# Nanobody design against a Thermoprotei DUF1610 protein

The target was a DUF1610 domain-containing protein from Thermoprotei, possibly a single domain of the full protein.

Target sequence: MAYVPKRLFIGRCIRCGAPLYMDDEAYTCNRHDDVVVLICTGCNRKLFGKCPVCGSSLIEITSGKL

Starting nanobody: QVQLVESGGGLVQAGGSLRLSCAASERLSGYYIMGWFRQAPGKEREFVAAINWYGDSIDYADSVKGRFTISRDNNKNTISLQMNSLKPEDTAVYYCAAIDIRKLRLPDSELVHWGQGTQVTVSS

Co-folded model of the target and the binder:
């Protein structure tokens, strides 16, 4: 399937409010679906890679590659 | 497992309009982008439109921009595609899709949930 990546807005970093798009590097927590956790690269570093909601390790969202 | 059901396809004359709907079998989390793809005979499936969970960010394929409008209805757990100024080139099977942004690194079969498709035929 030929699909060109798009700059669709997917949410905001819950720590700093920065907008995040489909092609951005971002981090998430897979422990809870009802609370959307999106974290930008800068805030991931400041949080030492830990989810600010539950303390679990954040996981990287691949920017549409792989 | 999410099930997606499309409706609203049919036969229409060029210049006409159709409205497609897609209902999800369960409420999707805010991690889901939803959209429409289409496949014409002898061609690869192509992107048509996508909408984020909030309903405030939308992307269209260039070939449909200005003629098609994607929308969502949070009360009914549905998305819709209003197709205006239809052309014979829009003839295709239209598929609803739900994409979990957390799974973008996975193979396409795990990344995208697809509906069964609905036929749209635009006659001259």
């Amino acid at each position: 399937m030929a699909y060109v990546p798009k700059r669709l807005f997917i949410g905001r970093c819950i720590r700093c409010g920065a907008p995040l798009y489909m092609d951005d590097e971002a981090y998430t927590c897979n422990r809870h679906d009802d609370v959307v956790v999106l974290i930008c690269t800068g805030c991931n570093r400041k949080l030492f890679g830990k989810c600010p909601v539950c303390g679990s390790s954040l996981i990287e969202i691949t920017s549409g590659k792989l | 497992q999410v099930q997606l059901v499309e409706s609203g396809g049919g036969l229409v004359q060029a210049g006409g309009s159709l409205r497609l709907s897609c209902a999800a079998s369960e409420r999707l989390s805010g991690y889901y982008i939803m959209g429409w793809f289409r496949q014409a005979p002898g061609k690869e499936r192509e992107f048509v439109a996508a909408i984020n969970w909030y309903g405030d960010s939308i992307d269209y394929a260039d070939s449909v921009k200005g003629r098609f409008t994607i929308s969502r209805d949070n009360n009914k757990n549905t998305i819709s595609l209003q197709m205006n100024s239809l052309k014979p080139e829009d003839t295709a099977v239209y598929y609803c899709a739900a994409i979990d942004i957390r799974k973008l690194r996975l193979p396409d079969s795990e990344l995208v949930h697809w509906g069964q498709g609905t036929q749209v035929t635009v006659s001259s």

The site consisted mostly of loops. It took in the target's N-terminal stretch up to strand residues I10 and G11, along with M22, much of T28 to L38, and the tail from I61 to L66. Numbering is sequential along each chain and follows no antibody scheme.

All structures and binding effects here came from computation, not experiment. Each variant made swaps in the parent sequence, meaning the best nanobody up to that point.

## 1. S29R + L104F

S29R + L104F was predicted to bind worse than the starting nanobody. S29 in CDR1 had only grazed target D33, while L104 in CDR3 had rested against target M22 and T62. The variant could not be placed reliably, leaving its contacts unknown, but a rigid ring may have fitted poorly where leucine had sat.

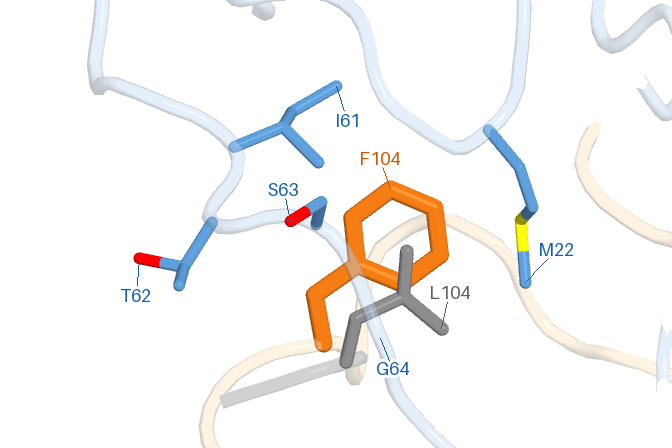
L104F near target M22, I61 and T62, with the old side chain gray, the new one orange and target residues blue. Here and below, any dashes link polar atoms that lie close in one sampled model; the description keeps to bonds found in a majority of the models.

## 2. Y31N + Y54P

Y31N + Y54P gave a predicted loss. In CDR1, Y31 had lain against target V36 and hydrogen-bonded to target T28 and the V37 backbone. In CDR2, Y54 had contacted target F9. No dependable complex emerged, though asparagine probably lacked tyrosine's reach, and proline may have distorted CDR2.

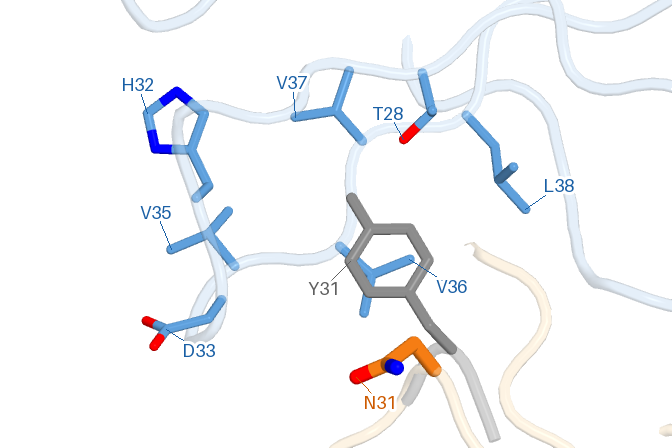
Y31N beside target T28, V36 and V37.

## 3. Y31M + R102Y

Predicted binding fell with Y31M + R102Y. R102 in CDR3 had leaned on target T28 and formed a salt bridge with target D33. The new arrangement was uncertain, but the swaps removed both that positive charge and the hydrogen-bonding hydroxyl of binder Y31, either of which could explain the loss.

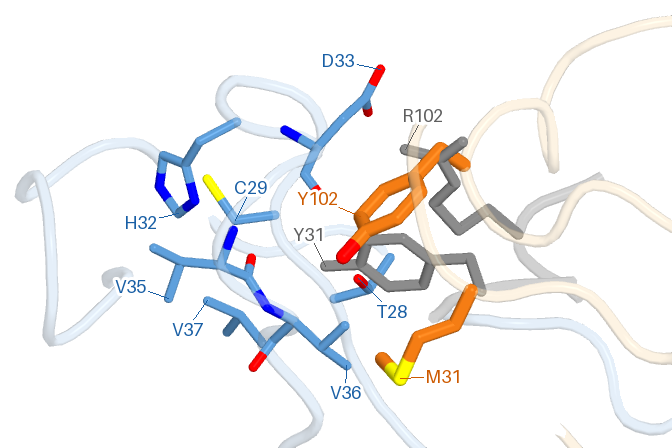
Y31M + R102Y laid onto the parent's pose, near target T28, D33 and V36.

## 4. Y31F + I101W

Y31F + I101W was predicted to bind worse, and its position on the target was unresolved. Phenylalanine kept the ring of binder Y31 without its hydroxyl. In CDR3, I101 had nestled against target I10 and L38, where tryptophan may have been too bulky. The two effects could not be separated.

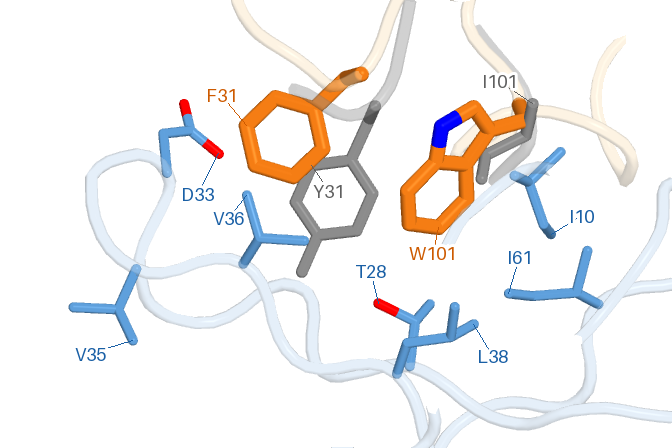
Y31F + I101W among target I10, T28, V36 and L38.

## 5. G30L + Y31L

The CDR1 pair G30L + Y31L brought a predicted loss. Binder G30 had just brushed target V36. With no trustworthy model of the variant, the likely costs were reduced backbone freedom at position 30 and the missing side-chain hydrogen bonds at position 31.

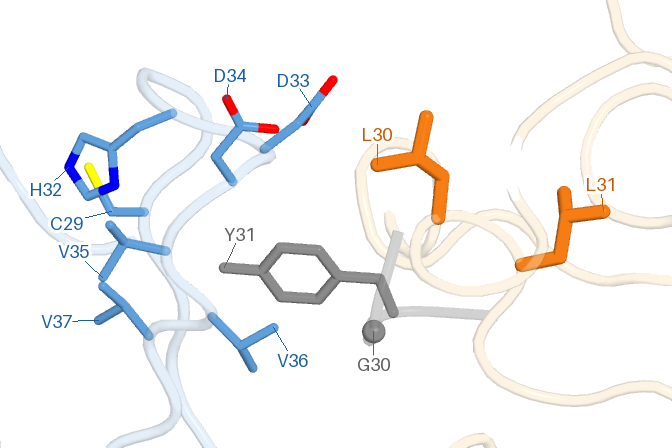
G30L + Y31L overlaid on the parent's pose, beside target D33, V35, V36 and V37.

## 6. D59E + L104T

D59E + L104T was predicted to bind better and became the parent sequence. In CDR2, D59 had hardly reached target L8, whereas E59, one methylene longer, lay against target P5 and L8. The smaller T104 kept contact with target T62 and exchanged M22 for I61. Either swap may have helped, even though binder N52 stopped packing against target L8, and binder Y54 against target F9.

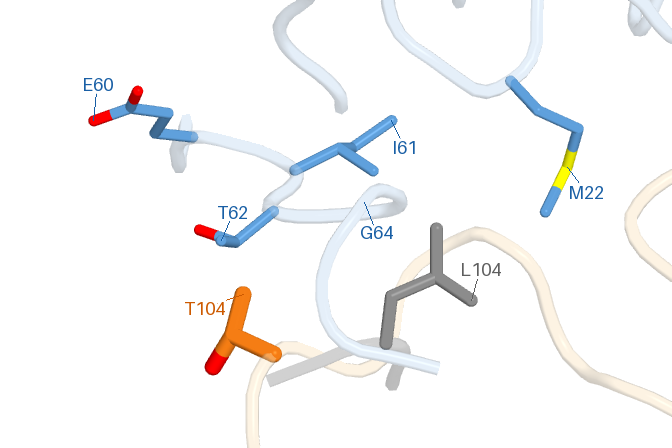
L104T near target M22, I61 and T62.

## 7. Y31V + R102A

Y31V + R102A produced a predicted loss and no reliable complex. In this parent, binder Y31 also touched target D33 and hydrogen-bonded to the target V35 backbone. Short, nonpolar side chains could reproduce neither the tyrosine's hydrogen bonds nor the arginine's salt bridge, which plausibly loosened the hold on this loop.

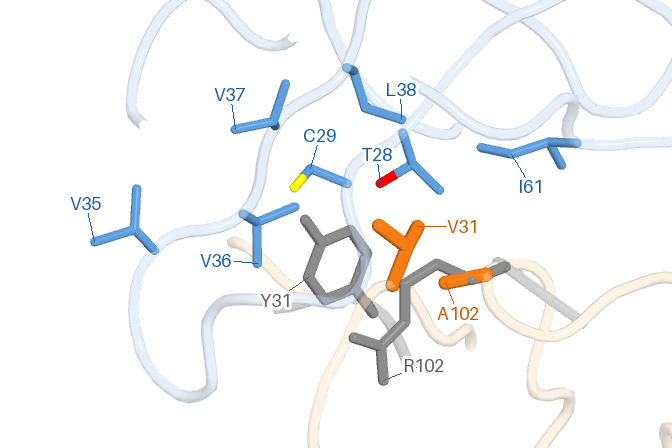
Y31V + R102A beside target T28, V35, V36 and V37.

## 8. Y31H + T104S

With Y31H + T104S, the nanobody was predicted to bind worse. Its contacts could not be established. Histidine can form hydrogen bonds but may have fallen short of the partners of binder Y31. Serine lacks threonine's methyl group, which may have supported packing against target I61 and T62.

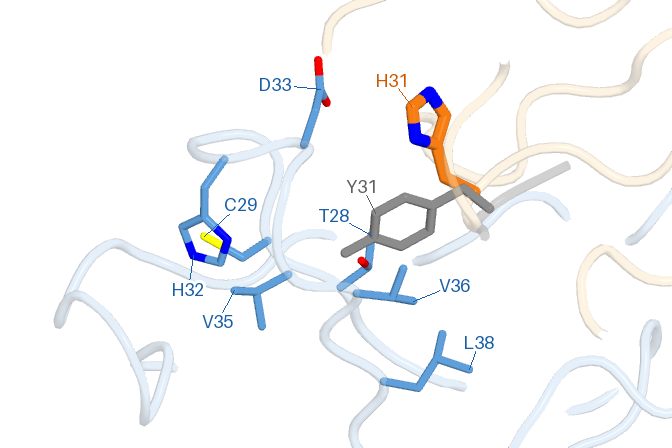
Y31H near target T28, D33, V35 and V36.

## 9. I58T + I101Y + P107R

I58T + I101Y + P107R gave a predicted gain, and all three swaps were carried forward. Y101 retained isoleucine's contacts with target I10 and L38 and extended to M22 and I61, spreading its ring over a hydrophobic patch. Position 58 in CDR2 still only skimmed target L8, and position 107 in CDR3 had no lasting contact before or after.

Elsewhere, binder F47, A50 and N52 picked up packing against target Y3, P5 and L8 respectively, while binder E59 lost target L8. Y101 was the likeliest contributor, although it was never tested alone.

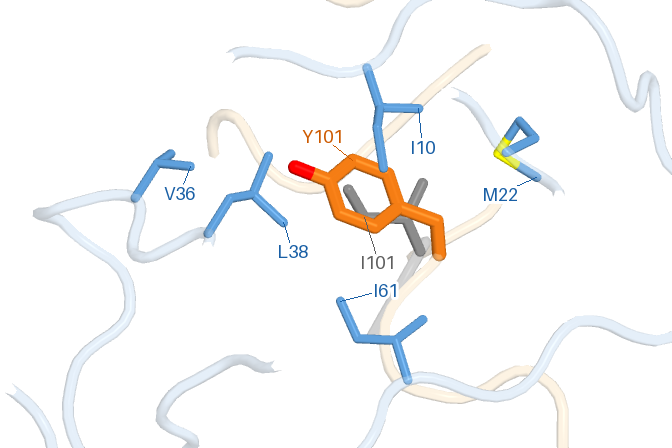
I101Y among target I10, M22, L38 and I61.

## 10. I33Y + R105T

I33Y + R105T was predicted to bind better, and both swaps were kept. Y33 in CDR1 met the same target residues as isoleucine had: P5, L8 and M22. In CDR3, T105 gave up arginine's faint contact with target T62, and I99 lost its packing against target L66. The broader ring may have filled its space better, but the contacts did not clearly explain the gain.

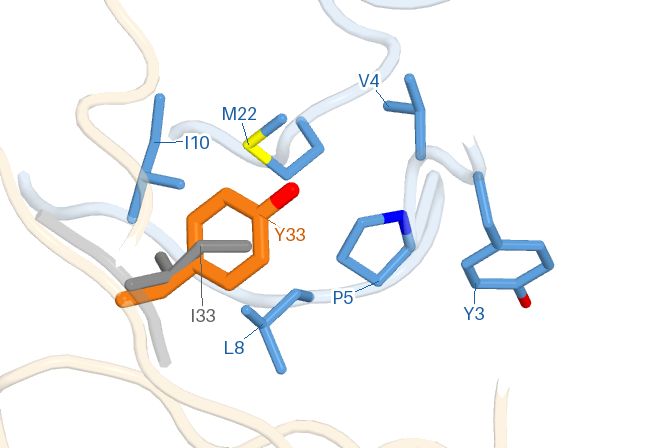
I33Y beside target P5, L8 and M22.

## 11. G30Y + Y33N + R102T

A large predicted loss followed G30Y + Y33N + R102T, with no credible placement on the target. The swaps added bulk near target V36, put a small polar residue against hydrophobic target P5, L8 and M22, and removed the charge paired with target D33. Any of these could have contributed.

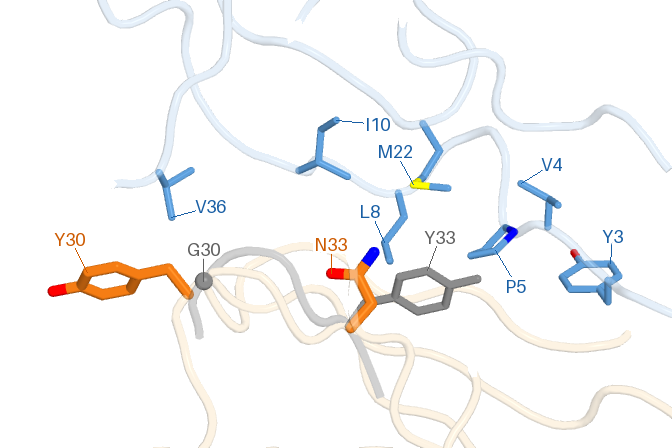
G30Y + Y33N laid onto the parent's pose, near target P5, L8, M22 and V36.

## 12. I51V + L106T

I51V + L106T yielded a predicted gain and became the parent sequence. Position 51 in CDR2 stayed in marginal contact with target L8. In CDR3, T106 grazed target K65 and L66, where leucine had made no consistent contact. The benefit may have been indirect: framework F37 now touched target M1, and binder R102 added a hydrogen bond to the target C29 backbone.

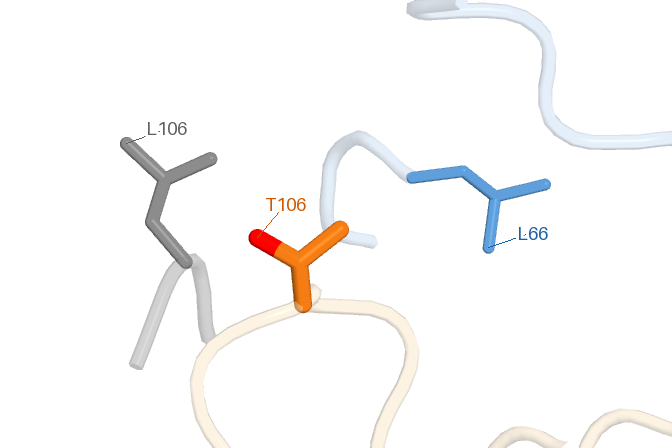
L106T near target L66, with the old binder laid onto the new pose.

## 13. G30L + Y31L

On this parent, G30L + Y31L was predicted to bind far worse and again could not be positioned reliably. Binder Y31 had by now been hydrogen-bonding to target T28 and the backbones of C29, V35 and V37. Leucine's side chain can make none of these bonds, so there may have been more to lose than in variant 5.

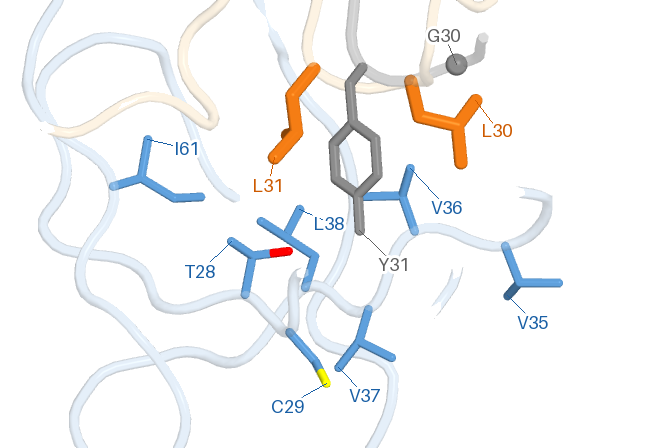
G30L + Y31L beside target T28, C29, V35, V36 and V37.

## 14. N52Y + Y101F

N52Y + Y101F caused a large predicted loss, with the new contacts unresolved. N52 in CDR2 had touched target L8 and hydrogen-bonded to the F9 backbone, a close approach that tyrosine may have crowded. F101 kept the ring that had covered target I10, M22, L38 and I61, so N52Y seemed the stronger suspect, though the missing hydroxyl could also have mattered.

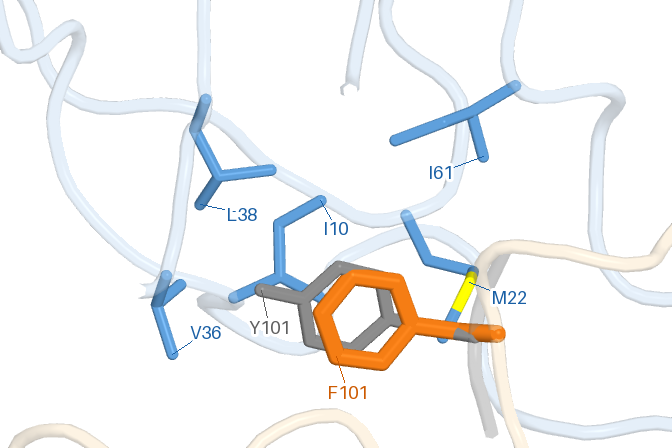
Y101F among target I10, M22, L38 and I61.

## 15. N52W + R102M

N52W + R102M was predicted to bind much worse and gave no convincing complex. Tryptophan put a still larger ring at a position that had bonded to the target F9 backbone. Methionine kept much of arginine's length but could not form the salt bridge with target D33. Both regions may have suffered.

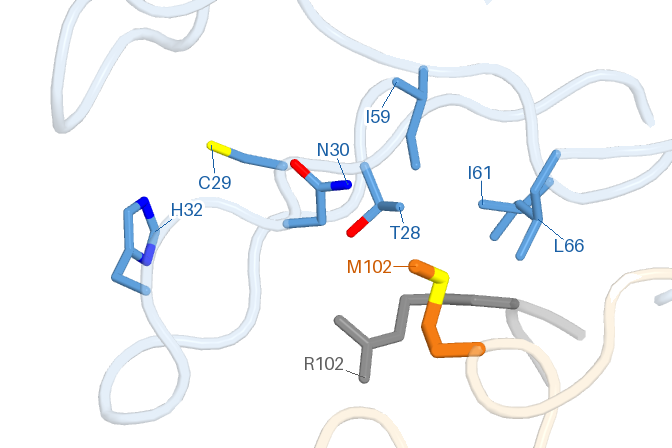
R102M near target T28, C29, N30 and H32.

## 16. Y33I + S57F

Predicted binding dropped sharply with Y33I + S57F, and the variant's placement was uncertain. S57 in CDR2 had sat against target F9 and hydrogen-bonded to its backbone. Since earlier parents had accommodated I33 against target P5, L8 and M22, the bulky F57 was the more probable disruption, although the reversion may have added to it.

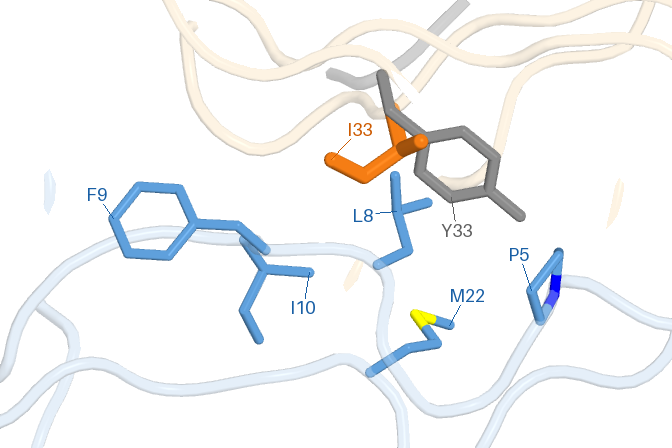
Y33I beside target P5, L8 and M22.

## The final design and what the target favors

Variant 12 was the best design overall, with a confidently modelled interface, and was predicted to bind far better than the start. It carried I33Y + I51V + I58T + D59E + I101Y + L104T + R105T + L106T + P107R.

Final sequence: QVQLVESGGGLVQAGGSLRLSCAASERLSGYYYMGWFRQAPGKEREFVAAVNWYGDSTEYADSVKGRFTISRDNNKNTISLQMNSLKPEDTAVYYCAAIDYRKTTTRDSELVHWGQGTQVTVSS

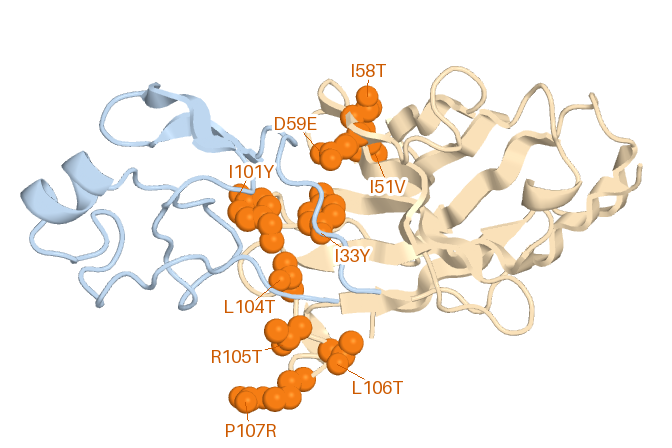
The final complex, with the target pale blue, the binder pale orange and side chains that differ from the start as orange spheres.

Against the target's T28 to V37 stretch, the predictions favored tyrosine at binder position 31 for packing and hydrogen bonds, and arginine at 102 to pair with target D33. On the hydrophobic surface, they favored tyrosine at 33, over target P5, L8 and M22, and at 101, over target I10, M22, L38 and I61.

In CDR2, the preferred design kept small polar N52 and S57 at the target F9 backbone and Y54 against target F9 and G11. Its longer E59 hydrogen-bonded to target Y3 and the R7 backbone. Nonpolar binder F37, F47, A50 and I99 covered target M1, Y3, P5 and L66 respectively.

The predictions argued against replacing binder Y31 or R102, and against bulky side chains at binder positions 30, 52 and 57. Because every variant combined swaps, these preferences for individual positions remain inferences.